The target is a ferritin-like domain-containing protein from unclassified Candidatus Bathyarchaeota.

Target sequence: MSDELVEFFENQIKLENSIVKSVNDALEDLDNEAVQMALRGISLDSSKHADMYRSGIAFLTKSTKPLNEEMMEKQKEVIERHIELEKAVIKELEKKIPSIENQKLKLLLEAIMADEKRHHKLLKNLHEIIVKGETITEEDWYDAIWGDVPGLWT

Starting minibinder: QKPLSPEQRAALEAILDILGRSAAIMLLVLIDDDGDGDGDDDDEEIFREFPTALERVRDDAIEIAERQ

Co-folded model of the target and the binder:
């Protein structure tokens, strides 16, 4: 069971890394800075997704180790702090977005809020694993990272 | 070198679709202030170059993944 989940994560990392490399190669041939900035955003997002999957592998294979209870408690506090900070960011975005008149800026802020919601869900899942010792399935990880992607399976 | 499974190919294309949509929104914000028309050649080149680059990225990413 955990071997199947590790294999799934390894396959996802492969796909994300191929996107990163492809984008970075394409950037060398492009002159327009706006196009480059947009493409660099894709590369950064794919890199972040790959690191999320790597963190899952490290946990499943017990490669990540707090050495004592003090370090484990500190790790828990860091995760809990980030969860609260992201919750606050999401709440502020939900309050401010309706008042934004510029439609393109509104779309950008909605995209940022969607990213924050995905990160928030992932951090909560990580918190459950580390603090409560719960097992999270392949489907739960996939949903946490990709759950808002329209047409992924259509 | 191994071909991607249908599921892996669909996943890669879906990843690029949603990330490409996010990048397109960023691009629209970056060029919207030039909507006065005097940067028409630059804007038109951007609208041509970005989709072309995405198609290239997609094809190259598939090839790179299959070389793994």
């Amino acid at each position: 069971m955990s071997d199947e989940l590790v294999e799934f994560f390894e396959n996802q990392i492969k796909l994300e890394n191929s996107i990163v490399k492809s984008v970075n190669d394409a950037l060398e041939d492009l002159d327009n800075e706006a196009v480059q900035m947009a493409l660099r955003g894709i590369s950064l997002d794919s890199s972040k997704h790959a690191d999320m999957y790597r963190s899952g592998i490290a946990f499943l294979t017990k490669s990540t180790k707090p050495l004592n209870e003090e370090m484990m408690e500190k790790q828990k506090e860091v995760i809990e702090r980030h969860i609260e900070l992201e919750k606050a960011v999401i709440k502020e975005l939900e309050k401010k977005i309706p008042s934004i008149e510029n439609q393109k800026l509104k779309l950008l802020l909605e995209a940022i809020m969607a990213d924050e919601k995905r990160h928030h869900k992932l951090l909560k899942n990580l918190h459950e694993i580390i603090v409560k010792g719960e097992t999270i399935t392949e489907e739960d990880w996939y949903d946490a990272i990709w759950g808002d992607v329209p047409g992924l399976w259509t | 070198q191994k071909p991607l499974s249908p599921e892996q190919r669909a996943a890669l294309e879906a990843i690029l679709d949603i990330l490409g949509r996010s990048a397109a929104i960023m691009l629209l914000v970056l060029i919207d202030d030039d909507g006065d028309g005097d940067g028409d050649d630059d804007d038109e080149e951007i609208f041509r170059e970005f989709p072309t680059a995405l198609e290239r990225v997609r094809d190259d990413a598939i090839e790179i993944a299959e070389r793994q």

All structures and binding outcomes here are computed predictions, not measurements.

The first variant changes the binder by Leu16Ala/Leu28Trp/Phe50Met/Ile64Lys. In the starting design, the initial baseline, Leu16 touches target Ile19, Leu28 meets target Lys104, Phe50 lies against target Val35, Ala38 and Leu39, and Ile64 against target Ser18, Lys21 and Ser22. The variant is predicted to weaken binding greatly, and the baseline stands. No reliable bound structure emerges. Lost hydrophobic contact and a lysine near target Lys21 are both plausible causes.

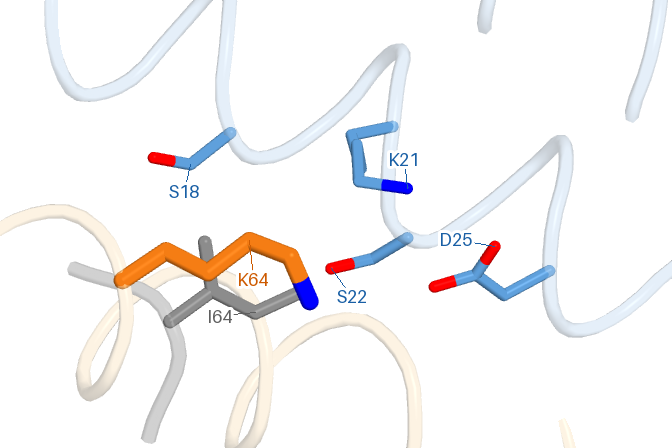
Ile64Lys beside target Ser18, Lys21, Ser22 and Asp25, with the old side chain gray, the new one orange and target residues blue. Here and below, any dashes link polar atoms that lie close in one sampled model; the discussion ignores those that don't recur across predictions.

Leu30Val shortens a side chain on the binder's first helix that rests against target Ala34 and Met37. Predicted affinity is compromised, so Leu30 stays. The binder cannot be placed with confidence. Valine reaches less far and favors helices less than leucine, and either property may matter in this baseline.

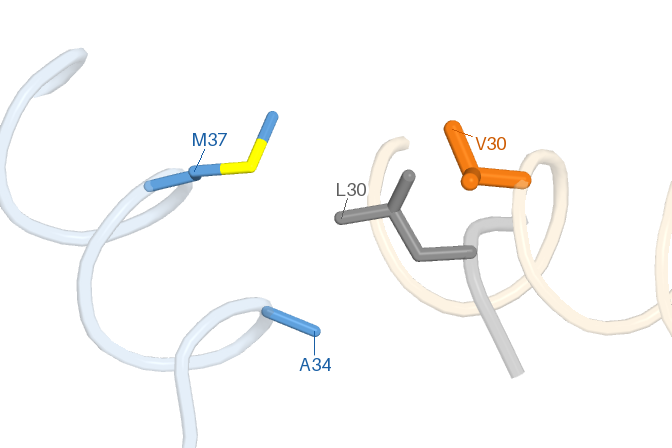
Leu30Val with target Ala34 and Met37.

Glu49Phe/Asp60Phe replaces two acids on the second helix, where Glu49 contacts target Leu30 and Asp60 grazes target Ser22. The model reports severely impaired binding, and neither change is kept. With no dependable complex to inspect, one can only infer that large rings may suit these peripheral positions poorly.

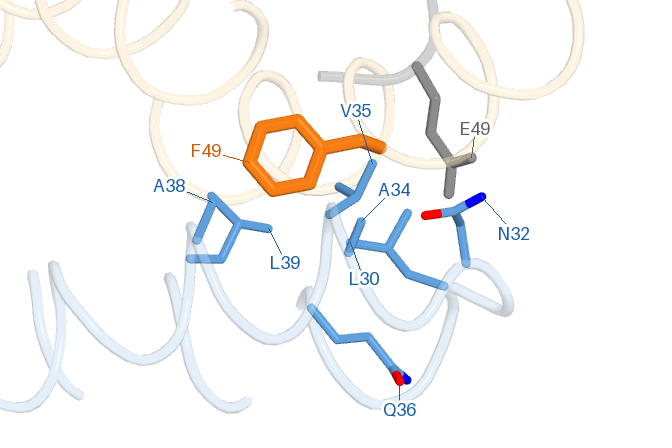
Glu49Phe overlaid on the baseline pose, near target Leu30, Asn32 and Val35.

In Ile18Asp/Ile31Leu/Glu49Asp/Ala61Thr, binder Ile18 starts against target Val149, Ile31 has no regular partner, and Glu49 touches target Leu30. Ala61 sits against target Ser18 and Ile19, with a backbone hydrogen bond to the serine. The set is predicted to weaken binding and is dropped. Its placement is uncertain, but threonine may crowd the close approach that alanine allows.

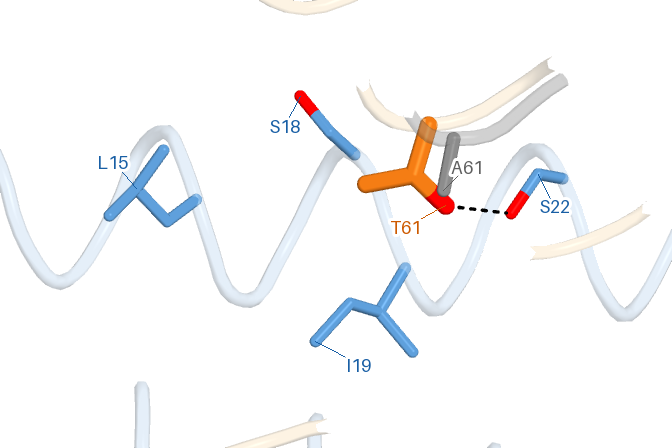
Ala61Thr among target Leu15, Ser18, Ile19 and Ser22.

Ile15Tyr/Ile46Leu/Phe50Ala alters three hydrophobic binder residues. Ile15 contacts target Glu16, Ile19 and Trp146, Ile46 meets target Asn32 and Val35, and Phe50 covers target Val35, Ala38 and Leu39. Expected affinity falls sharply, leaving the baseline in place. No credible binding mode is found. Removing the Phe50 ring probably uncovers a greasy patch, though the other changes may contribute.

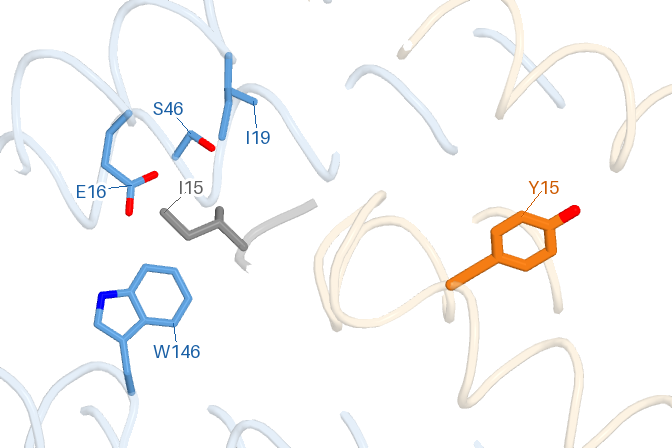
Ile15Tyr overlaid on the baseline pose, near target Glu16, Ile19, Ser46 and Trp146.

Next comes Ala11Leu/Ala14Arg/Leu30Arg/Phe50Lys. Binder Ala11 brushes target Leu15, Tyr142 and Leu152, and Ala14 brushes target Val149 and Leu152. Leu30 and Phe50 lie along the nonpolar target stretch from Ala34 to Leu39. Modelled binding is greatly impaired, and the variant is discarded. The complex is unresolved, but burying charges against hydrocarbon would be costly, since they lose water without gaining a partner.

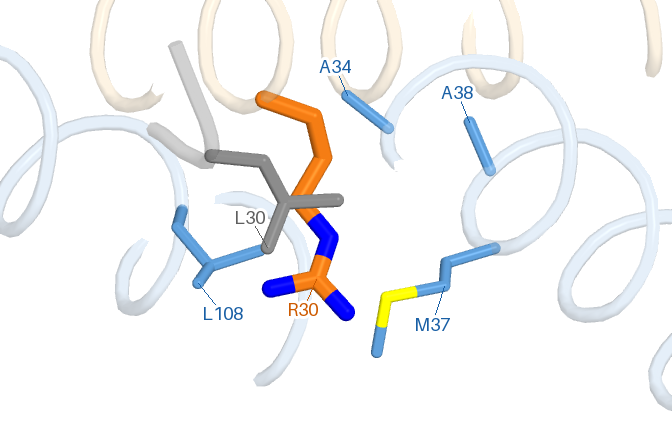
Leu30Arg near target Ala34, Met37, Ala38 and Leu108.

Leu19Gln puts an amide on the first helix, where the leucine touches target Ile42 and Asp45. The change is predicted to strengthen binding and enters the baseline. Gln19 retains those contacts and adds a hydrogen bond to target Ser46, while binder Ile25 gains contact with target Ala111. The site mixes nonpolar and polar groups, and glutamine probably serves both, with its methylenes and its amide tip respectively.

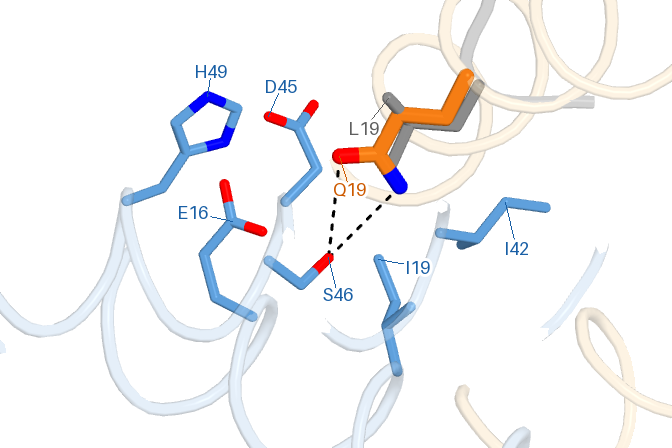
Leu19Gln with target Ile42, Asp45, Ser46 and His49.

Ile18Arg/Asp38Glu pairs a change at binder Ile18, now lying against target Arg118, with one at Asp38, which has no lasting target contact. Predicted affinity improves, and both are carried forward. Arg18 lies against target Trp146 and Val149, while Glu38 remains unengaged. Binder Leu27 loses target Val35, and binder Ile46 loses target Asn32. Arginine can lie flat on an aromatic ring, which may offset the like charge of nearby target Arg118, but its contribution is not isolated.

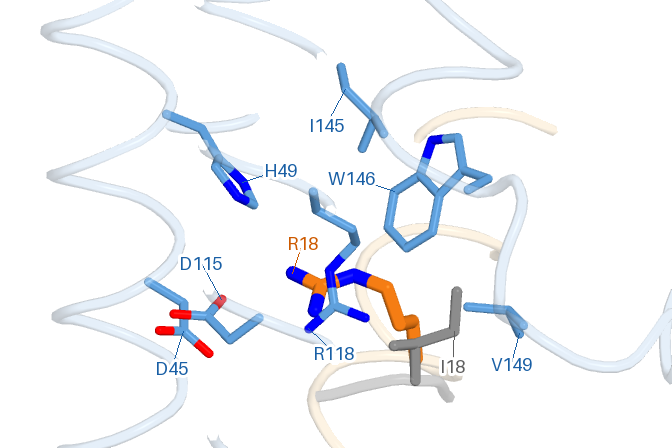
Ile18Arg near target Arg118, Trp146 and Val149.

Val29Arg/Leu30Val/Ile46Thr/Ala53Val spans both helices. Binder Val29 contacts target Lys104 and Leu108, Leu30 touches target Ala34, Ile46 touches target Ala34 and Val35, and Ala53 only skims target Leu30 and Leu39. The model indicates improved binding, and this variant becomes the baseline.

Val53 now sits firmly against both target leucines. Binder Thr46 and Glu49 hydrogen-bond to target Asn32, and Glu49 also meets target Val35. Val30 moves to target Leu107, which Arg29 grazes and binder Ile25 leaves, and binder Met26 loses target Met37. Better filling at 53 and polar pairing at 46 are plausible gains. Leu30Val was unfavorable alone, so either its effect depends on context or the other changes outweigh it.

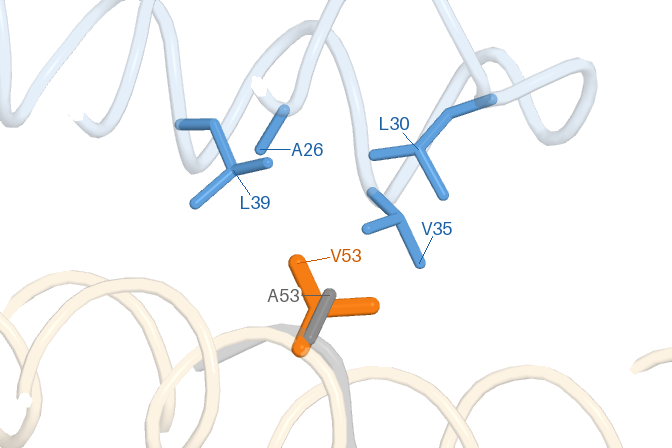
Ala53Val with target Ala26, Leu30, Val35 and Leu39.

Asp43Thr removes a charge from a second-helix residue with no persistent target contact. It is predicted to leave binding essentially unchanged and is not retained. Thr43 finds no partner either, as would be expected outside the interface.

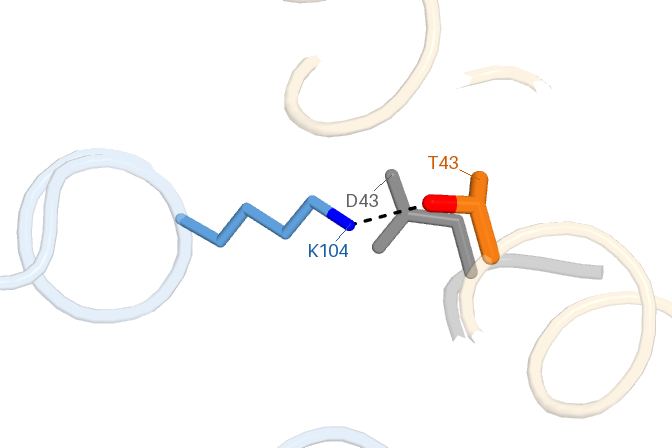
Asp43Thr with target Lys104.

Arg18Ile/Gln19Leu/Val30Leu/Thr46Ile restores four starting residues. In the baseline, Arg18 touches target Trp146 and Val30 touches target Leu107. Gln19 contacts target Ile42 and Asp45 and hydrogen-bonds to target Ser46 and His49, while Thr46 bonds to target Asn32. Predicted affinity is heavily compromised, and the baseline holds. No trustworthy arrangement results. Leucine and isoleucine cannot form the side-chain hydrogen bonds of Gln19 and Thr46, a likely part of the loss.

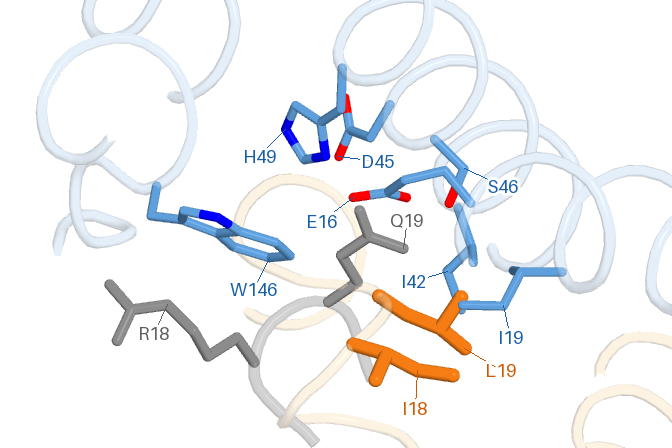
Gln19Leu and Arg18Ile overlaid on the baseline pose, near target Ile42, Ser46, His49 and Trp146.

Ala11Leu/Ala23Gly enlarges one first-helix alanine and trims another. Ala11 lightly contacts target Gln12 and Leu15, and Ala23 nestles against target Ala38 and Ile42. The model gives far poorer binding, so both alanines stay. The binder's position is undetermined. Glycine removes a contacting methyl and tends to loosen helices, but Ala11Leu has now appeared in two unfavorable variants and may share responsibility.

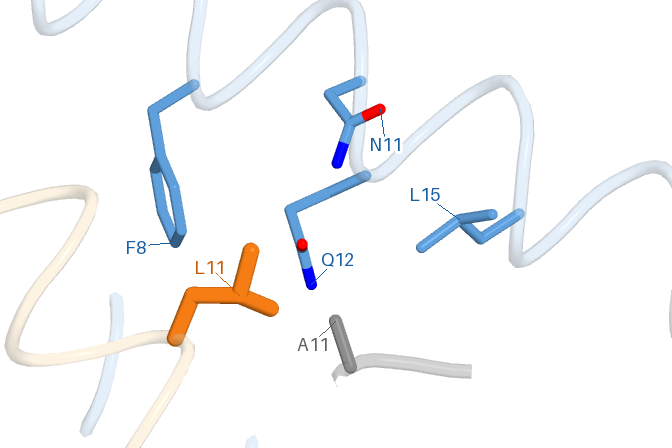
Ala11Leu overlaid on the baseline pose, near target Phe8, Asn11, Gln12 and Leu15.

Arg18Lys/Gln19Tyr changes the binder arginine beside target Trp146 and the glutamine bonded to target Ser46 and His49. The pair is predicted to weaken binding markedly and is set aside. Lys18 still touches the tryptophan. Tyr19 hydrogen-bonds to target Glu16 and His49 and contacts target Ile42, Asp45, Ser46 and Trp146. However, the binder shifts, the Ser46 hydrogen bond disappears, and binder Val30 leaves target Leu107. The ring may be accommodated only at the expense of the overall fit, although the lysine could also matter.

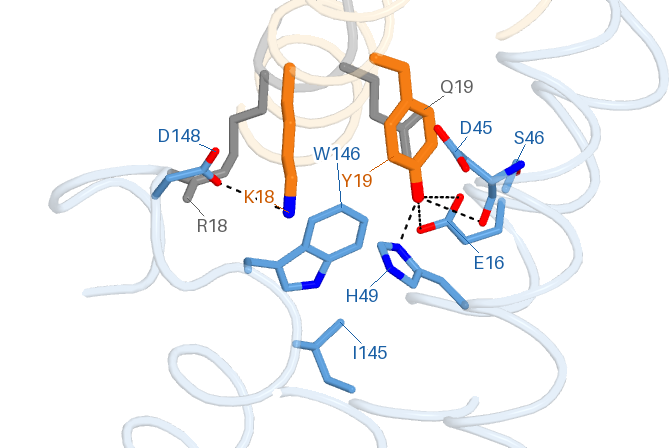
Gln19Tyr and Arg18Lys near target Glu16, Ser46, His49 and Trp146.

In Leu16Tyr/Val30Ala/Gln68Asn, the outgoing binder residues touch target Ile19, Leu107 and, faintly, Lys14, respectively. Expected affinity drops steeply, and the baseline is kept. No well-defined complex forms in the model. Tyrosine may be too bulky beside target Ile19, though the two shortened side chains cannot be excluded as causes.

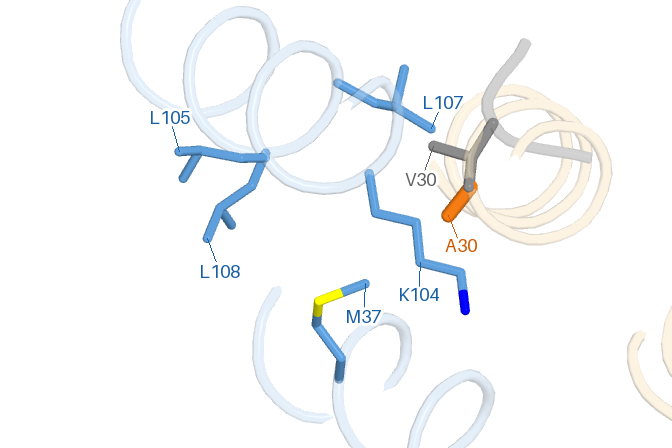
Val30Ala near target Met37, Lys104, Leu107 and Leu108.

Val30Tyr/Glu49Ser replaces the binder valine at target Leu107 and the glutamate that bonds to target Asn32 and touches target Val35. Modelled binding is about the same, so the baseline remains. Tyr30 reaches target Ala34 and Met37, while Ser49 disengages. Elsewhere, binder Leu4 gains target Leu15, binder Asp60 bonds to target Ser22, binder Val53 trades target Leu30 for Val35, and binder Val57 loses target Val23. The gains and losses may roughly cancel.

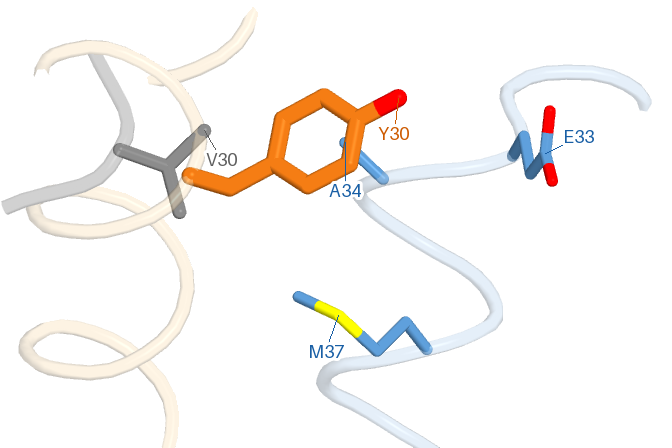
Val30Tyr near target Glu33, Ala34 and Met37, with the baseline binder overlaid on the variant's pose.

Gly37Pro/Glu38Asp/Pro51Phe involves three second-helix residues, none in regular contact with the target. The variant is predicted to strengthen binding and becomes the baseline. The new residues make no steady target contact either. Binder Phe50 extends to target Ile42, while binder Arg18, Val30 and Arg56 lose target Trp146, Leu107 and Ala26, respectively. These contacts do not readily explain the gain. Removing a proline from within the helix and placing one near its start may stabilize the binder's shape.

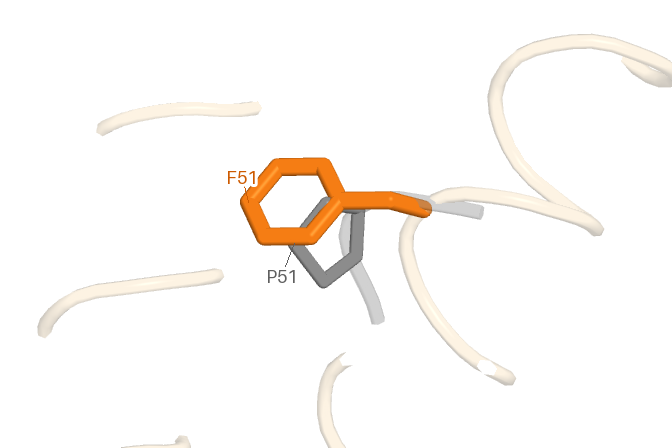
Pro51Phe, with no target residue close enough to be drawn.

Arg29Tyr/Val57Tyr/Ile64His introduces three rings. Binder Arg29 has no stable partner, Val57 touches target Val23 and forms a backbone hydrogen bond with target Ser22, and Ile64 lies along target Ser18, Lys21 and Ser22. Predicted affinity is greatly reduced, and the changes are rejected. The docking is unreliable, but a tyrosine at 57 could force apart helices that approach closely enough for backbone bonding.

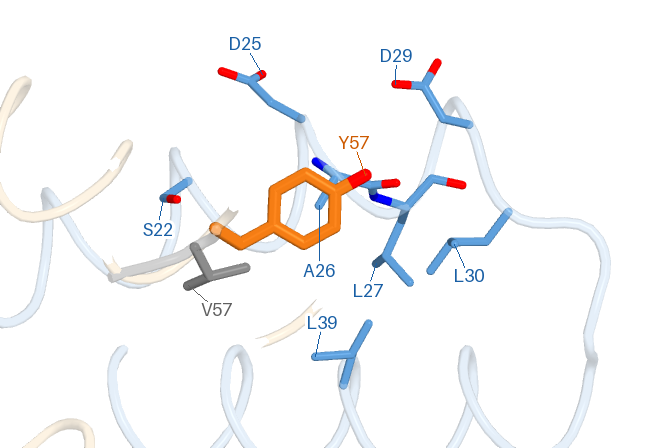
Val57Tyr overlaid on the baseline pose, near target Ser22, Ala26, Leu30 and Leu39.

Asp34Arg reverses a charge at the end of the binder's first helix, where the aspartate has no consistent target contact. The model shows practically unaltered binding, and Asp34 stays. Arg34 merely brushes target Ala34 and forms no salt bridge, which probably explains the indifference.

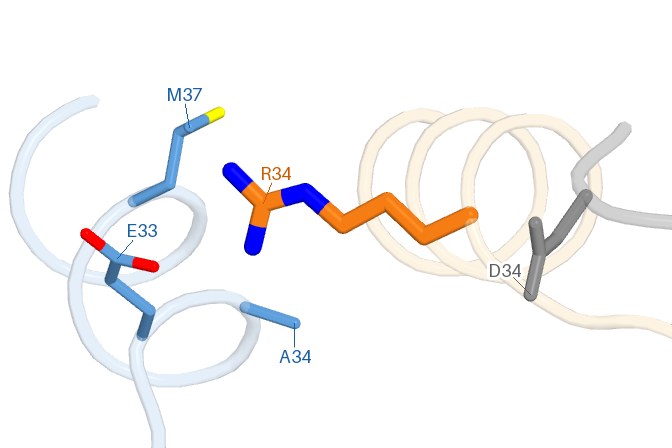
Asp34Arg near target Glu33, Ala34 and Met37, with the baseline binder overlaid on the variant's pose.

The best design carries Ile18Arg/Leu19Gln/Val29Arg/Leu30Val/Gly37Pro/Ile46Thr/Pro51Phe/Ala53Val, with position 38 back to aspartate. It is predicted to bind far better than the start, through a confidently modelled interface.

Final sequence: QKPLSPEQRAALEAILDRQGRSAAIMLLRVIDDDGDPDGDDDDEETFREFFTVLERVRDDAIEIAERQ

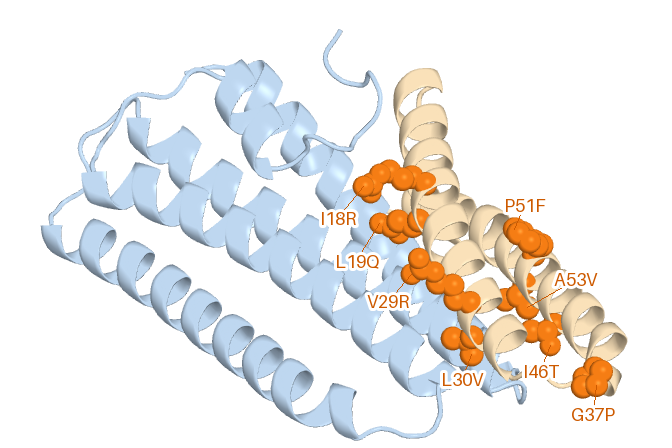
The final complex, with the target pale blue, the binder pale orange and side chains that differ from the start as orange spheres.

Against this target, the predictions favor a close-fitting hydrophobic core with well-placed polar groups. Binder Leu4, Leu12, Ile15 and Leu16 supply aliphatic cover around target Leu15 and Ile19, and Ala23, Met26 and Leu27 meet the target helix bearing Ala34, Met37, Ala38 and Ile42. On the second binder helix, Phe50 spans target Val35, Ala38, Leu39 and Ile42, Val53 fills the space by target Leu30 and Leu39, and Ile64 covers target Ser18, Lys21 and Ser22. Compact residues appear to suit binder positions 57, 61 and 65, where backbone hydrogen bonds form with target Ser22, Ser18 and Lys14.

The clearest preference is for glutamine at binder position 19, bonding to target Ser46 and His49, as it is the only gain isolated by a single change. Binder Thr46 and Glu49 pair with target Asn32, though the glutamate appears replaceable. Binder Gln8 bonds to target Asn11, and Arg56 forms a salt bridge with target Asp29. Position 30 depends on context, and charge changes at 34 and 43 make little predicted difference.

The predictions argue against replacing binder Phe50, Leu16 or Ile64, putting tyrosine at 15, 19 or 57, and using leucine at 11 or glycine at 23. Each warning comes from changes made in groups, so it marks a risk and does not establish an individual cause.